Mutating an antibody against a heavy metal-binding domain

The target is a heavy metal-binding domain-containing protein from Carnobacteriaceae: MMLLTTTEHVVGYTIQKYCDVVFGEMMGFVEGLVDVAMDETELSDIREAAYLEMCMKASDLDANGIIGIRVHYQLLACGKVFVSCCGTAVKIEKA

The starting antibody Fv, with heavy and light chains each numbered sequentially: VH: EVQLQQSGAELVKPGASVKLSCKASGYIFTFYTMHWVKQRPGRGLEWIGRISPFRGRVKYNLKFKSKATLTVDKPSSTAYMQLSSLTSEDSAVYYCARTPPGYRDYPMYWGQGTTLTVSS VL: QAVVTQESALTTSPGETVTLTCRSSTGSDGYYGRFNWVQEKPRHLFTGLIGGKVQRFPGVPARFSGSLIGNKAALTITGAQTEDEAIYFCALSLPYSIVFGGGTKLTVL

Predicted complex (target, then binder):
């Protein structure tokens, strides 16, 4: 199972290998963003898709964790939202 | 190899409920989206909804929102669709299909289909 | 709500080039929607052919190609073969839904 964290370390685990920097990116459409309010559920769906793309890239590198995750949101015209996430794919082991 | 193995044909009475299954193998189940599609003769294909096993998030075609309930069991890599209050209009072949996450692409790998017959 | 329109039937001969068309009432290029092509053979055998930015899926023969201009998509079979006799569905993938066309029955005589 892929462990995801925004931190640089995972308590109880040691980093065995730094595999690579991995990215996940997703463009979505959030109804209501243009008018007044953003639908939190739809934004979470877009973010989840970006996370899963990042996970697939890390899995291709034989990683079992992604550390230092950062998420960026960019509002675009007409209710479009771009979500980008990145992190460092790592191989970790229990200490 | 990616495989989606669906449950066998069902014969049920009107008013009953049925739960169809789709067992996935050959890939990481939580990384991909599972869709459900209805096919009736002469009526083409209708998208019912999708579920992301990662956090169990669902979206339904509004037409099916009161009819279908999508769930997953992560340990068994199995997706389920429950159809309630069955009528003859629910008689069809139902497919599960897997896509990449997000909105990039359309279902790529299809199950073999489950035939549901609702007979009065 | 989007409507996806396809020819109901087309007939071709082995070795000929045939083009199937697909039109959306609302779909356009960019982020709002994506056209995809699916083949249905007897006994409900569904196979994805072309998707995304007209990319052939793994294992799909090179004779299948796609094109996309605006709200219209096309599937071209260059050098049709008898085993290409099937029903071809066009699907429009939207952010939270998929809309299927009625399907085109291709006969290869």
């Amino acid at each position: 199972m892929m462990l995801l964290t925004t931190t640089e370390h995972v308590v109880g685990y040691t980093i065995q290998k730094y595999c690579d920097v991995v990215f996940g990116e997703m463009m979505g459409f959030v109804e209501g963003l243009v008018d007044v309010a953003m639908d939190e559920t739809e934004l979470s769906d877009i973010r989840e898709a970006a996370y899963l793309e990042m996970c697939m890239k890390a899995s291709d590198l034989d990683a079992n964790g992604i550390i230092g995750i950062r998420v960026h949101y960019q509002l675009l015209a007409c209710g479009k939202v771009f979500v980008s996430c990145c992190g460092t794919a790592v191989k970790i082991e229990k200490a | 190899e990616v495989q989606l193995q669906q449950s066998g044909a069902e014969l049920v009475k009107p008013g009953a409920s049925v739960k169809l299954s789709c067992k996935a193998s050959g890939y990481i189940f939580t990384f991909y989206t599972m869709h459900w599609v209805k096919q009736r003769p002469g009526r083409g294909l209708e998208w019912i909804g999708r579920i992301s096993p990662f956090r169990g998030r669902v979206k339904y075609n509004l037409k099916f929102k009161s009819k279908a309930t999508l769930t997953v069991d992560k340990p068994s890599s199995t997706a389920y669709m429950q159809l309630s209050s069955l009528t003859s209009e629910d008689s069809a072949v139902y497919y599960c299909a897997r896509t990449p996450p997000g909105y990039r692409d359309y279902p790529m790998y299809w199950g073999q289909g489950t035939t549901l017959t609702v007979s009065s | 709500q989007a409507v996806v329109t396809q020819e109901s039937a087309l007939t071709t001969s082995p070795g000929e080039t045939v083009t199937l068309t697909c039109r959306s009432s609302t779909g356009s290029d960019g982020y709002y929607g994506r056209f995809n092509w699916v083949q249905e053979k007897p006994r409900h055998l569904f196979t994805g052919l072309i998707g995304g930015k007209v990319q052939r899926f793994p294992g799909v023969p090179a004779r299948f190609s796609g094109s996309l201009i605006g709200n219209k998509a096309a599937l071209t079979i260059t050098g049709a073969q008898t085993e290409d006799e099937a029903i071809y569905f066009c699907a429009l993938s939207l952010p939270y839904s998929i809309v299927f066309g009625g399907g085109t029955k291709l006969t290869v005589l």

Nothing here is measured; every structure and every effect on binding is a computed prediction.

1. We begin with heavy I28V/P101I. Ile28 grazes the target's Ser59, while Pro101, in the third heavy loop, rests against Ala49, Leu52 and Met56 on a target helix. The variant is predicted to lower affinity. Val28 makes no steady contact, Ile101 keeps only Leu52, and the antibody shifts, with new polar contacts from heavy Arg57 and Lys59. Proline's compact ring may suit this surface better than a branched chain. We keep the starting antibody as our working design.

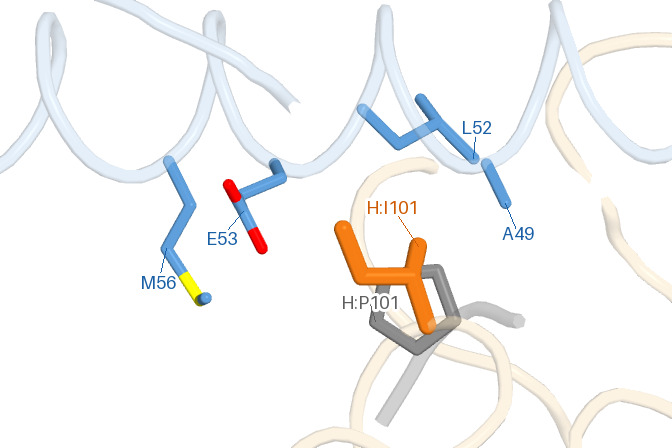
Heavy P101I beside target Ala49, Leu52, Glu53 and Met56, with the old side chain gray, the new one orange and the target's residues blue. Here and below, any dashes link polar atoms that lie close in one sampled model; the discussion ignores those that don't recur across predictions.

2. Next is heavy R104L with light Y96I. Arg104 forms a salt bridge with the target's Glu53, hydrogen-bonds to the Glu25 backbone and touches Met26; Tyr96 lies against Glu42. Compared with the working design, this variant shows a large predicted loss of affinity. It cannot be placed reliably on the target. Both mutations put purely hydrophobic side chains beside acidic residues, a plausible mismatch.

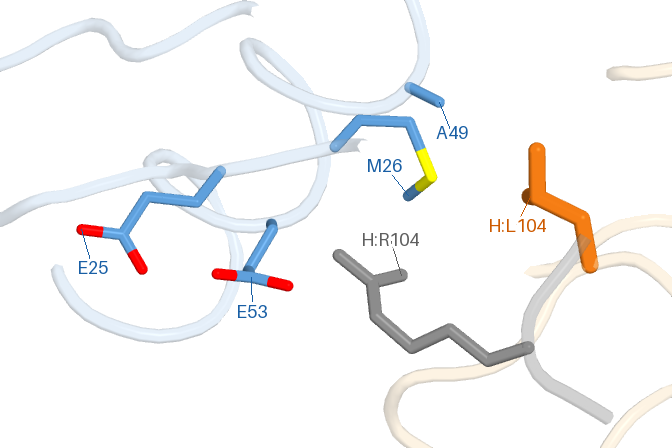
Heavy R104L, laid onto the earlier pose, near target Glu25, Met26, Ala49 and Glu53.

3. In heavy T30I/R50P, the old threonine just brushes the target's Leu52, and the arginine pairs with Asp45. With these mutations, the antibody is expected to hold the target far less firmly. No dependable binding arrangement emerges. Proline removes the positive charge and may distort the start of the second heavy loop, though Ile30 could share the blame.

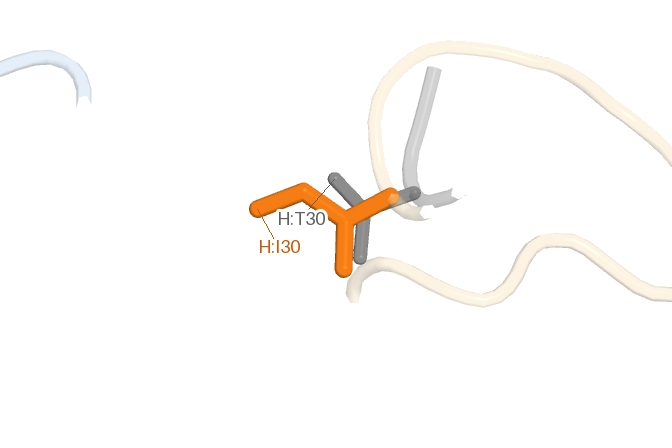
Heavy T30I, with no target residue near enough to be drawn.

4. Now take heavy F31M with light Y31H. Phe31 covers the target's Cys55, Met56 and Ser59, and Tyr31 meets Met27 and Lys80. Here, modelled binding worsens. The antibody adopts a different pose, with Met31 against Leu52, Glu53 and Met56, and His31 only skimming Cys78. The broad rings of the original residues may help to hold it in position.

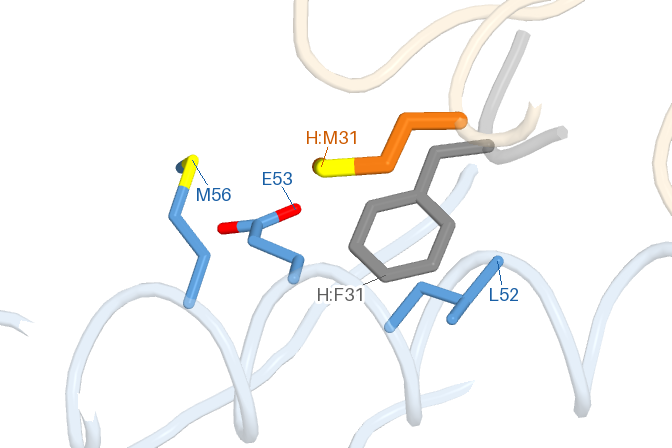
Heavy F31M near target Leu52, Glu53 and Met56, with the old binder laid onto the new pose.

5. Heavy T30D/T33Y changes the first heavy loop, where Thr30 brushes the target's Leu52 and Thr33 has no steady partner. With the pair in place, the antibody is predicted to outbind the working design. Asp30 still just brushes Leu52, Tyr33 lightly touches Asp45 and Ala49, and the pose shifts, taking heavy Arg104 off Met26. The larger ring may fill a gap beside the helix, but such faint contacts hardly explain the gain, and we cannot credit either mutation alone. This becomes the working design.

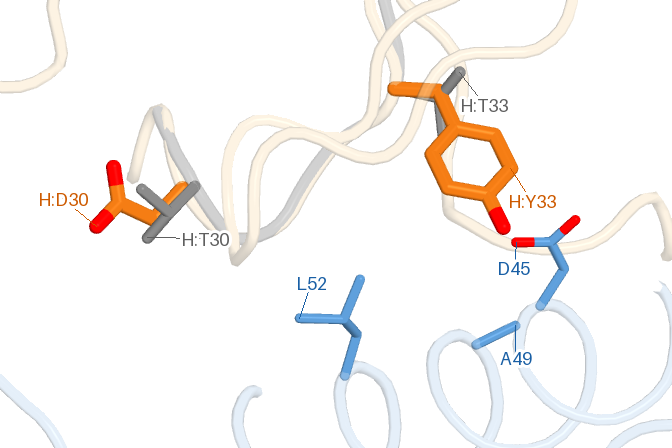
Heavy T30D/T33Y with target Asp45, Ala49 and Leu52.

6. We turn to heavy F31E with light Y31F. At this stage Phe31 lies on the target's Cys55 and Met56, and Tyr31 on Met27 and Phe29. The variant comes out as affinity-lowering in the prediction. Glu31 keeps Met56 and hydrogen-bonds to Ser59 but gives up Cys55, while the new light-chain phenylalanine meets Met27 and Lys80. A hydrogen bond may be poor compensation for putting a charge on a largely nonpolar patch.

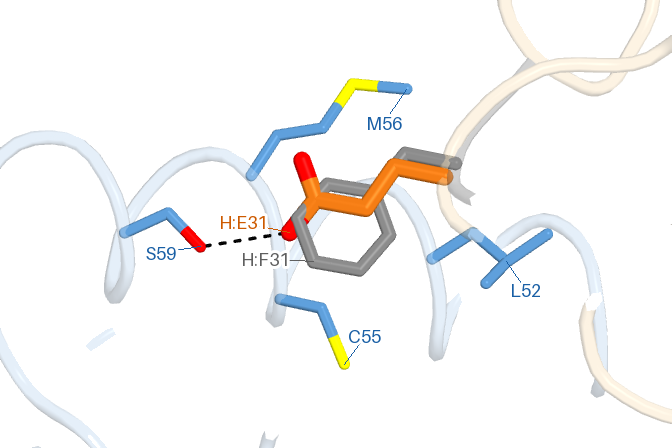
Heavy F31E with target Leu52, Cys55, Met56 and Ser59.

7. Consider heavy R57P with light G30E. Arg57 runs along the target's Ser44 and Glu48 and forms a salt bridge with Asp45; Gly30 is at the fringe, by Lys80. Against the working design, we see a computed loss of affinity. Pro57 only grazes Asp45 and Glu48, and Glu30 finds no lasting partner. Heavy Phe31 gains Ser59 and heavy Arg55 a backbone hydrogen bond with Glu48, but these probably cannot replace a long, positive side chain on this acidic stretch.

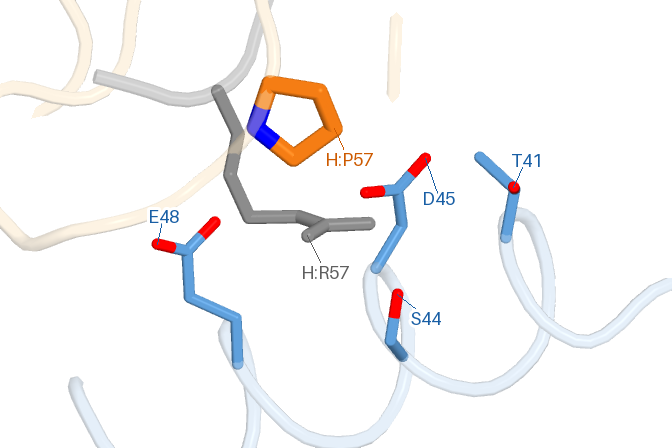
Heavy R57P with target Thr41, Ser44, Asp45 and Glu48.

8. Heavy Y32Q/Y33F alters neighboring tyrosines, the first resting on the target's Met56, the second lightly touching Asp45 and Ala49. With this pair, the modelled hold on the target is much weaker. Gln32 hardly reaches Met56, while Phe33 settles on Ala49 and Leu52. As the pose shifts, heavy Pro101 leaves Ala49, and heavy Arg104 regains Met26 but loses its salt bridge to Glu53. Uncovering Met56 may be costly, as may removing the hydroxyl at position 33.

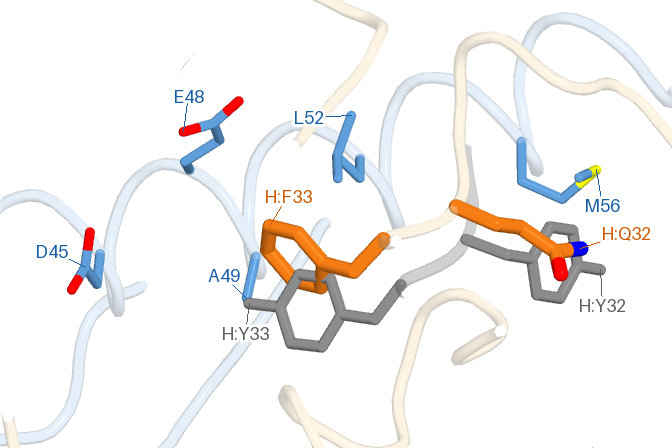
Heavy Y32Q/Y33F with target Asp45, Glu48, Ala49, Leu52 and Met56.

9. Next comes heavy G102F with light G30Q. Both glycines make only glancing contact, Gly102 with the target's Met26 and Ala49, and Gly30 with Lys80. This time, predicted binding holds about level. Phe102 leans on Met26, Gln30 stays marginal, and in a shifted pose heavy Arg57 hydrogen-bonds to Ser44. There seems to be room for a large side chain at 102, but the added contacts bring no clear benefit, so the working design stays as it is.

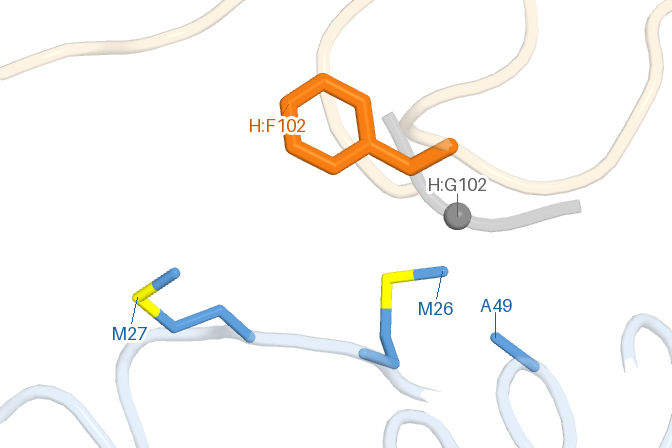
Heavy G102F with target Met26, Met27 and Ala49.

10. Heavy R50G/P101G replaces Arg50, now only loosely touching the target's Asp45, and Pro101, which sits on Ala49, Leu52 and Met56. With glycines in place, the antibody is expected to underperform the working design. Neither glycine makes steady contact, and heavy Arg104 loses its salt bridge to Glu53. Glycine offers no side chain to cover the helix, and it probably loosens the loops too.

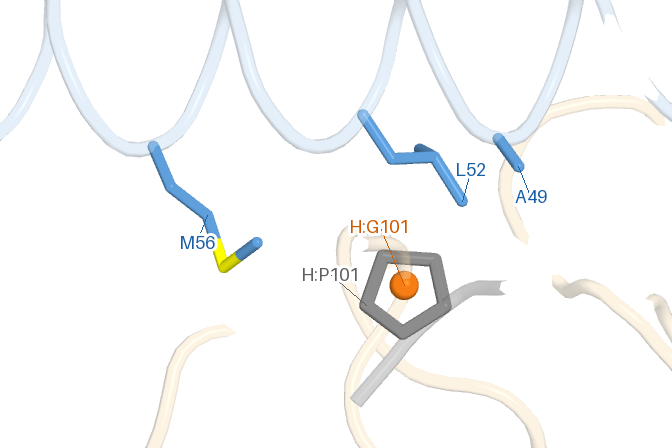
Heavy P101G with target Ala49, Leu52 and Met56.

11. In heavy R57S/P101R, we change the arginine that meets the target's Ser44, Asp45 and Glu48, and the proline over Ala49, Leu52 and Met56. The prediction marks this variant as strongly affinity-lowering. Its position on the target is unresolved. The net charge is unchanged, but an arginine leaves an acidic site and another arrives at a mostly hydrophobic one, which suggests that where a charge sits matters.

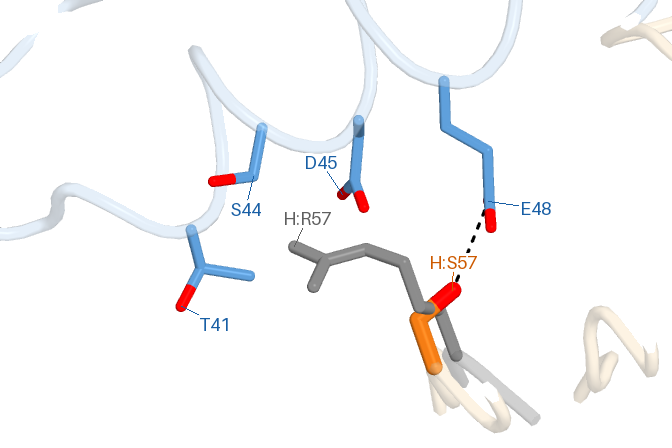
Heavy R57S with target Thr41, Ser44, Asp45 and Glu48.

12. Now we have heavy Y33F/F54I. Tyr33 skims the target's Asp45 and Ala49, while Phe54 spans Leu4 on a strand and Glu48 and Leu52 on the helix. Relative to the working design, predicted affinity falls sharply. No trustworthy complex is found. Isoleucine may be too short to span strand and helix. However, Y33F also appears in variant 8, so the missing hydroxyl remains a suspect.

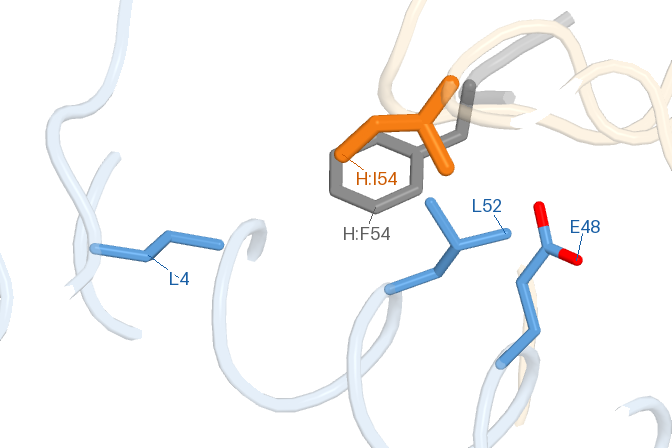
Heavy F54I with target Leu4, Glu48 and Leu52.

13. Heavy R50Y/S52H acts on the second heavy loop, where Arg50 lies loosely by the target's Asp45 and Ser52 hydrogen-bonds to Glu48. With these mutations, the antibody is predicted to grip the target far less firmly. We get no reliable pose to inspect. The rings may crowd the helix, besides removing a positive charge and a small hydrogen-bond donor near its acidic residues.

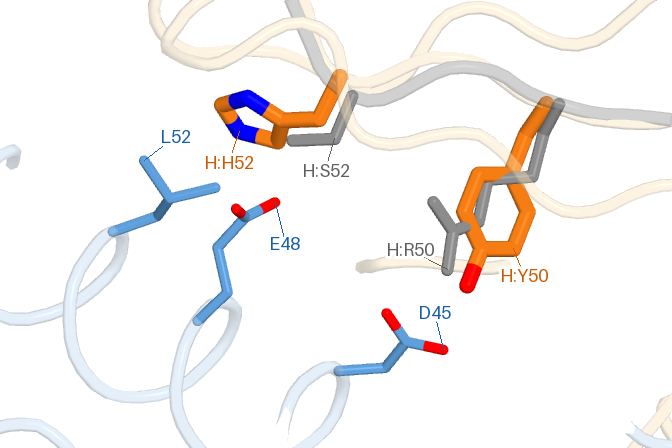
Heavy R50Y/S52H, laid onto the earlier pose, near target Asp45, Glu48 and Leu52.

14. Take heavy F54M with light Y31V. Phe54 contacts the target's Leu4, Glu48 and Leu52, and Tyr31 contacts Met27 and Phe29. In this case, computed binding worsens. Met54 retains only Leu52, and Val31 has no steady partner. The shifted pose adds a salt bridge from heavy Arg55 to Glu48 and brings light Tyr32 onto Lys80, but these apparently do not make up for the lost aromatic surface.

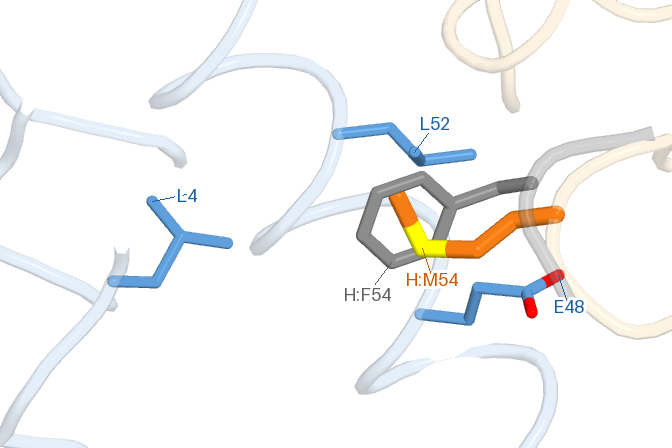
Heavy F54M with target Leu4, Glu48 and Leu52.

15. In heavy R55F/G102K, both old residues make only slight contact, Arg55 with the target's Glu48, and Gly102 with Met26 and Ala49. With the pair in place, the antibody is expected to bind more tightly than the working design. Phe55 lies across Glu48, Tyr51 and Leu52, and Lys102 makes a backbone hydrogen bond with Glu53. As the pose shifts, heavy Phe31 gains Ser59, Tyr33 gains Leu52, and Phe54 trades Glu48 for Cys55, while Arg104 loses its salt bridge to Glu53. Broader aromatic coverage of the helix is a likely reason, although the lysine may contribute. We carry both mutations forward.

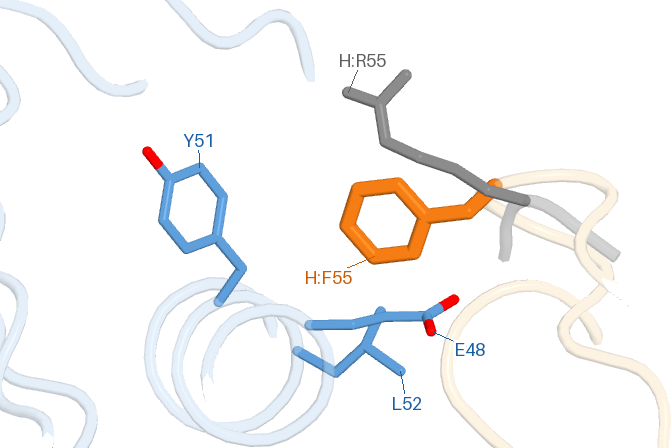
Heavy R55F with target Glu48, Tyr51 and Leu52.

16. Next is heavy P101I with light Y96K. Pro101 now meets the target's Ala49, Leu52, Glu53 and Met56, and Tyr96 lies against Asp39 and hydrogen-bonds to it. This variant is predicted to lower affinity greatly. Ile101 merely grazes Ala49. Lys96 forms a salt bridge with Asp39 and touches Thr41 and Glu42, while heavy Lys102 swaps its backbone bond for a salt bridge with Glu53 and reaches Glu25 and Met26. As in variant 1, isoleucine covers less of the helix than proline, and new charge pairs seem unable to compensate.

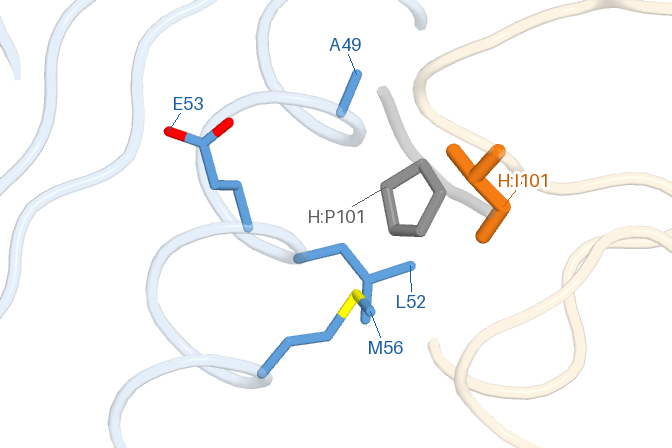
Heavy P101I with target Ala49, Leu52, Glu53 and Met56.

17. Heavy S52T/R104I changes residues that now touch the target only lightly, Ser52 at Leu52, and Arg104 at Asp45 and Ile46. Compared with the working design, the variant shows a predicted loss of affinity. Thr52 presses on Leu52, Ile104 makes no steady contact, and the pose shifts. Heavy Lys102 gains a salt bridge with Glu53 and a hydrogen bond to the Glu25 backbone, but Arg50 loses its salt bridge to Asp45, Phe31 leaves Ser59, and Phe54 leaves Cys55. Even lightly engaged residues may help to position their neighbors.

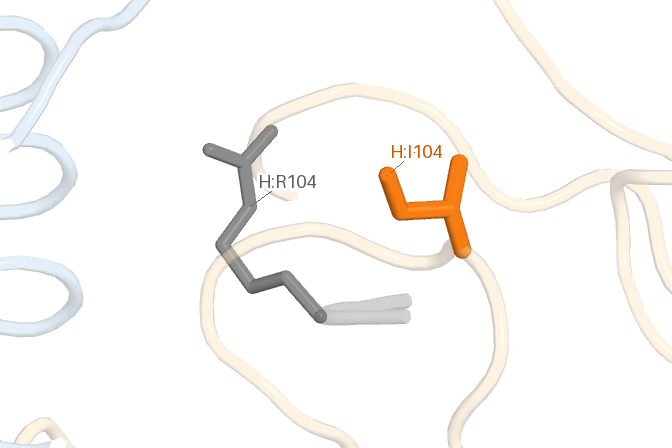
Heavy R104I, with the old binder laid onto the new pose and no target residue near enough to be drawn.

The best design overall is variant 15, which carries heavy T30D/T33Y/R55F/G102K and the original light chain. It is predicted to bind far better than the start, with a confidently modelled interface.

Its sequence is: VH: EVQLQQSGAELVKPGASVKLSCKASGYIFDFYYMHWVKQRPGRGLEWIGRISPFFGRVKYNLKFKSKATLTVDKPSSTAYMQLSSLTSEDSAVYYCARTPPKYRDYPMYWGQGTTLTVSS VL: QAVVTQESALTTSPGETVTLTCRSSTGSDGYYGRFNWVQEKPRHLFTGLIGGKVQRFPGVPARFSGSLIGNKAALTITGAQTEDEAIYFCALSLPYSIVFGGGTKLTVL

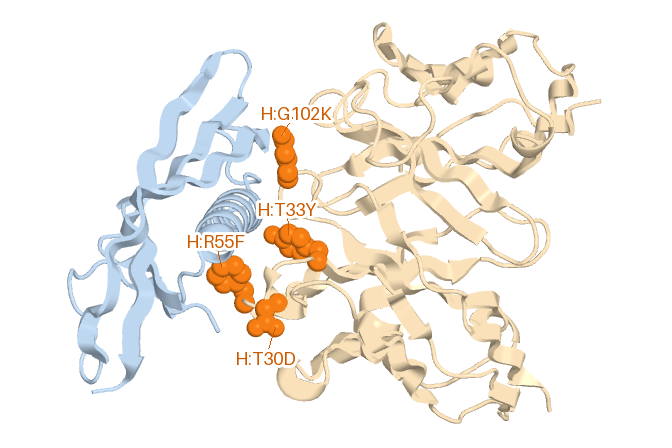
The final complex, with the target pale blue, the binder pale orange and the side chains that differ from the start shown as orange spheres.

So what does this target want? Our mutations all come in pairs, so preferences at single positions are inferences. Above all, the predictions favor rings covering the target helix from Glu48 to Ser59. Heavy Tyr33, Phe54, Phe55 and Pro101 converge on Leu52, while heavy Phe31, Tyr32 and Pro101 cover Met56. The two phenylalanines at 31 and 54 also reach the target's Met2 and Leu4, respectively.

Around that core, they favor positive or hydrogen-bonding side chains facing the target's acids: heavy Arg50 and Lys59 at Asp45, heavy Arg57 along Glu48, and light Tyr96 at Asp39. Heavy position 102 accepts a long side chain, with lysine making a backbone bond to Glu53. Light Pro95 and Tyr32 complete the rim at Glu42 and Lys80.

The predictions argue against replacing heavy Pro101, giving up the aromatic rings at heavy 31, 32 and 54, removing the hydroxyl of Tyr33, enlarging Ser52, or stripping the charge from Arg50, Arg57 or Arg104. They do not favor extra salt bridges won at the expense of close packing on the helix.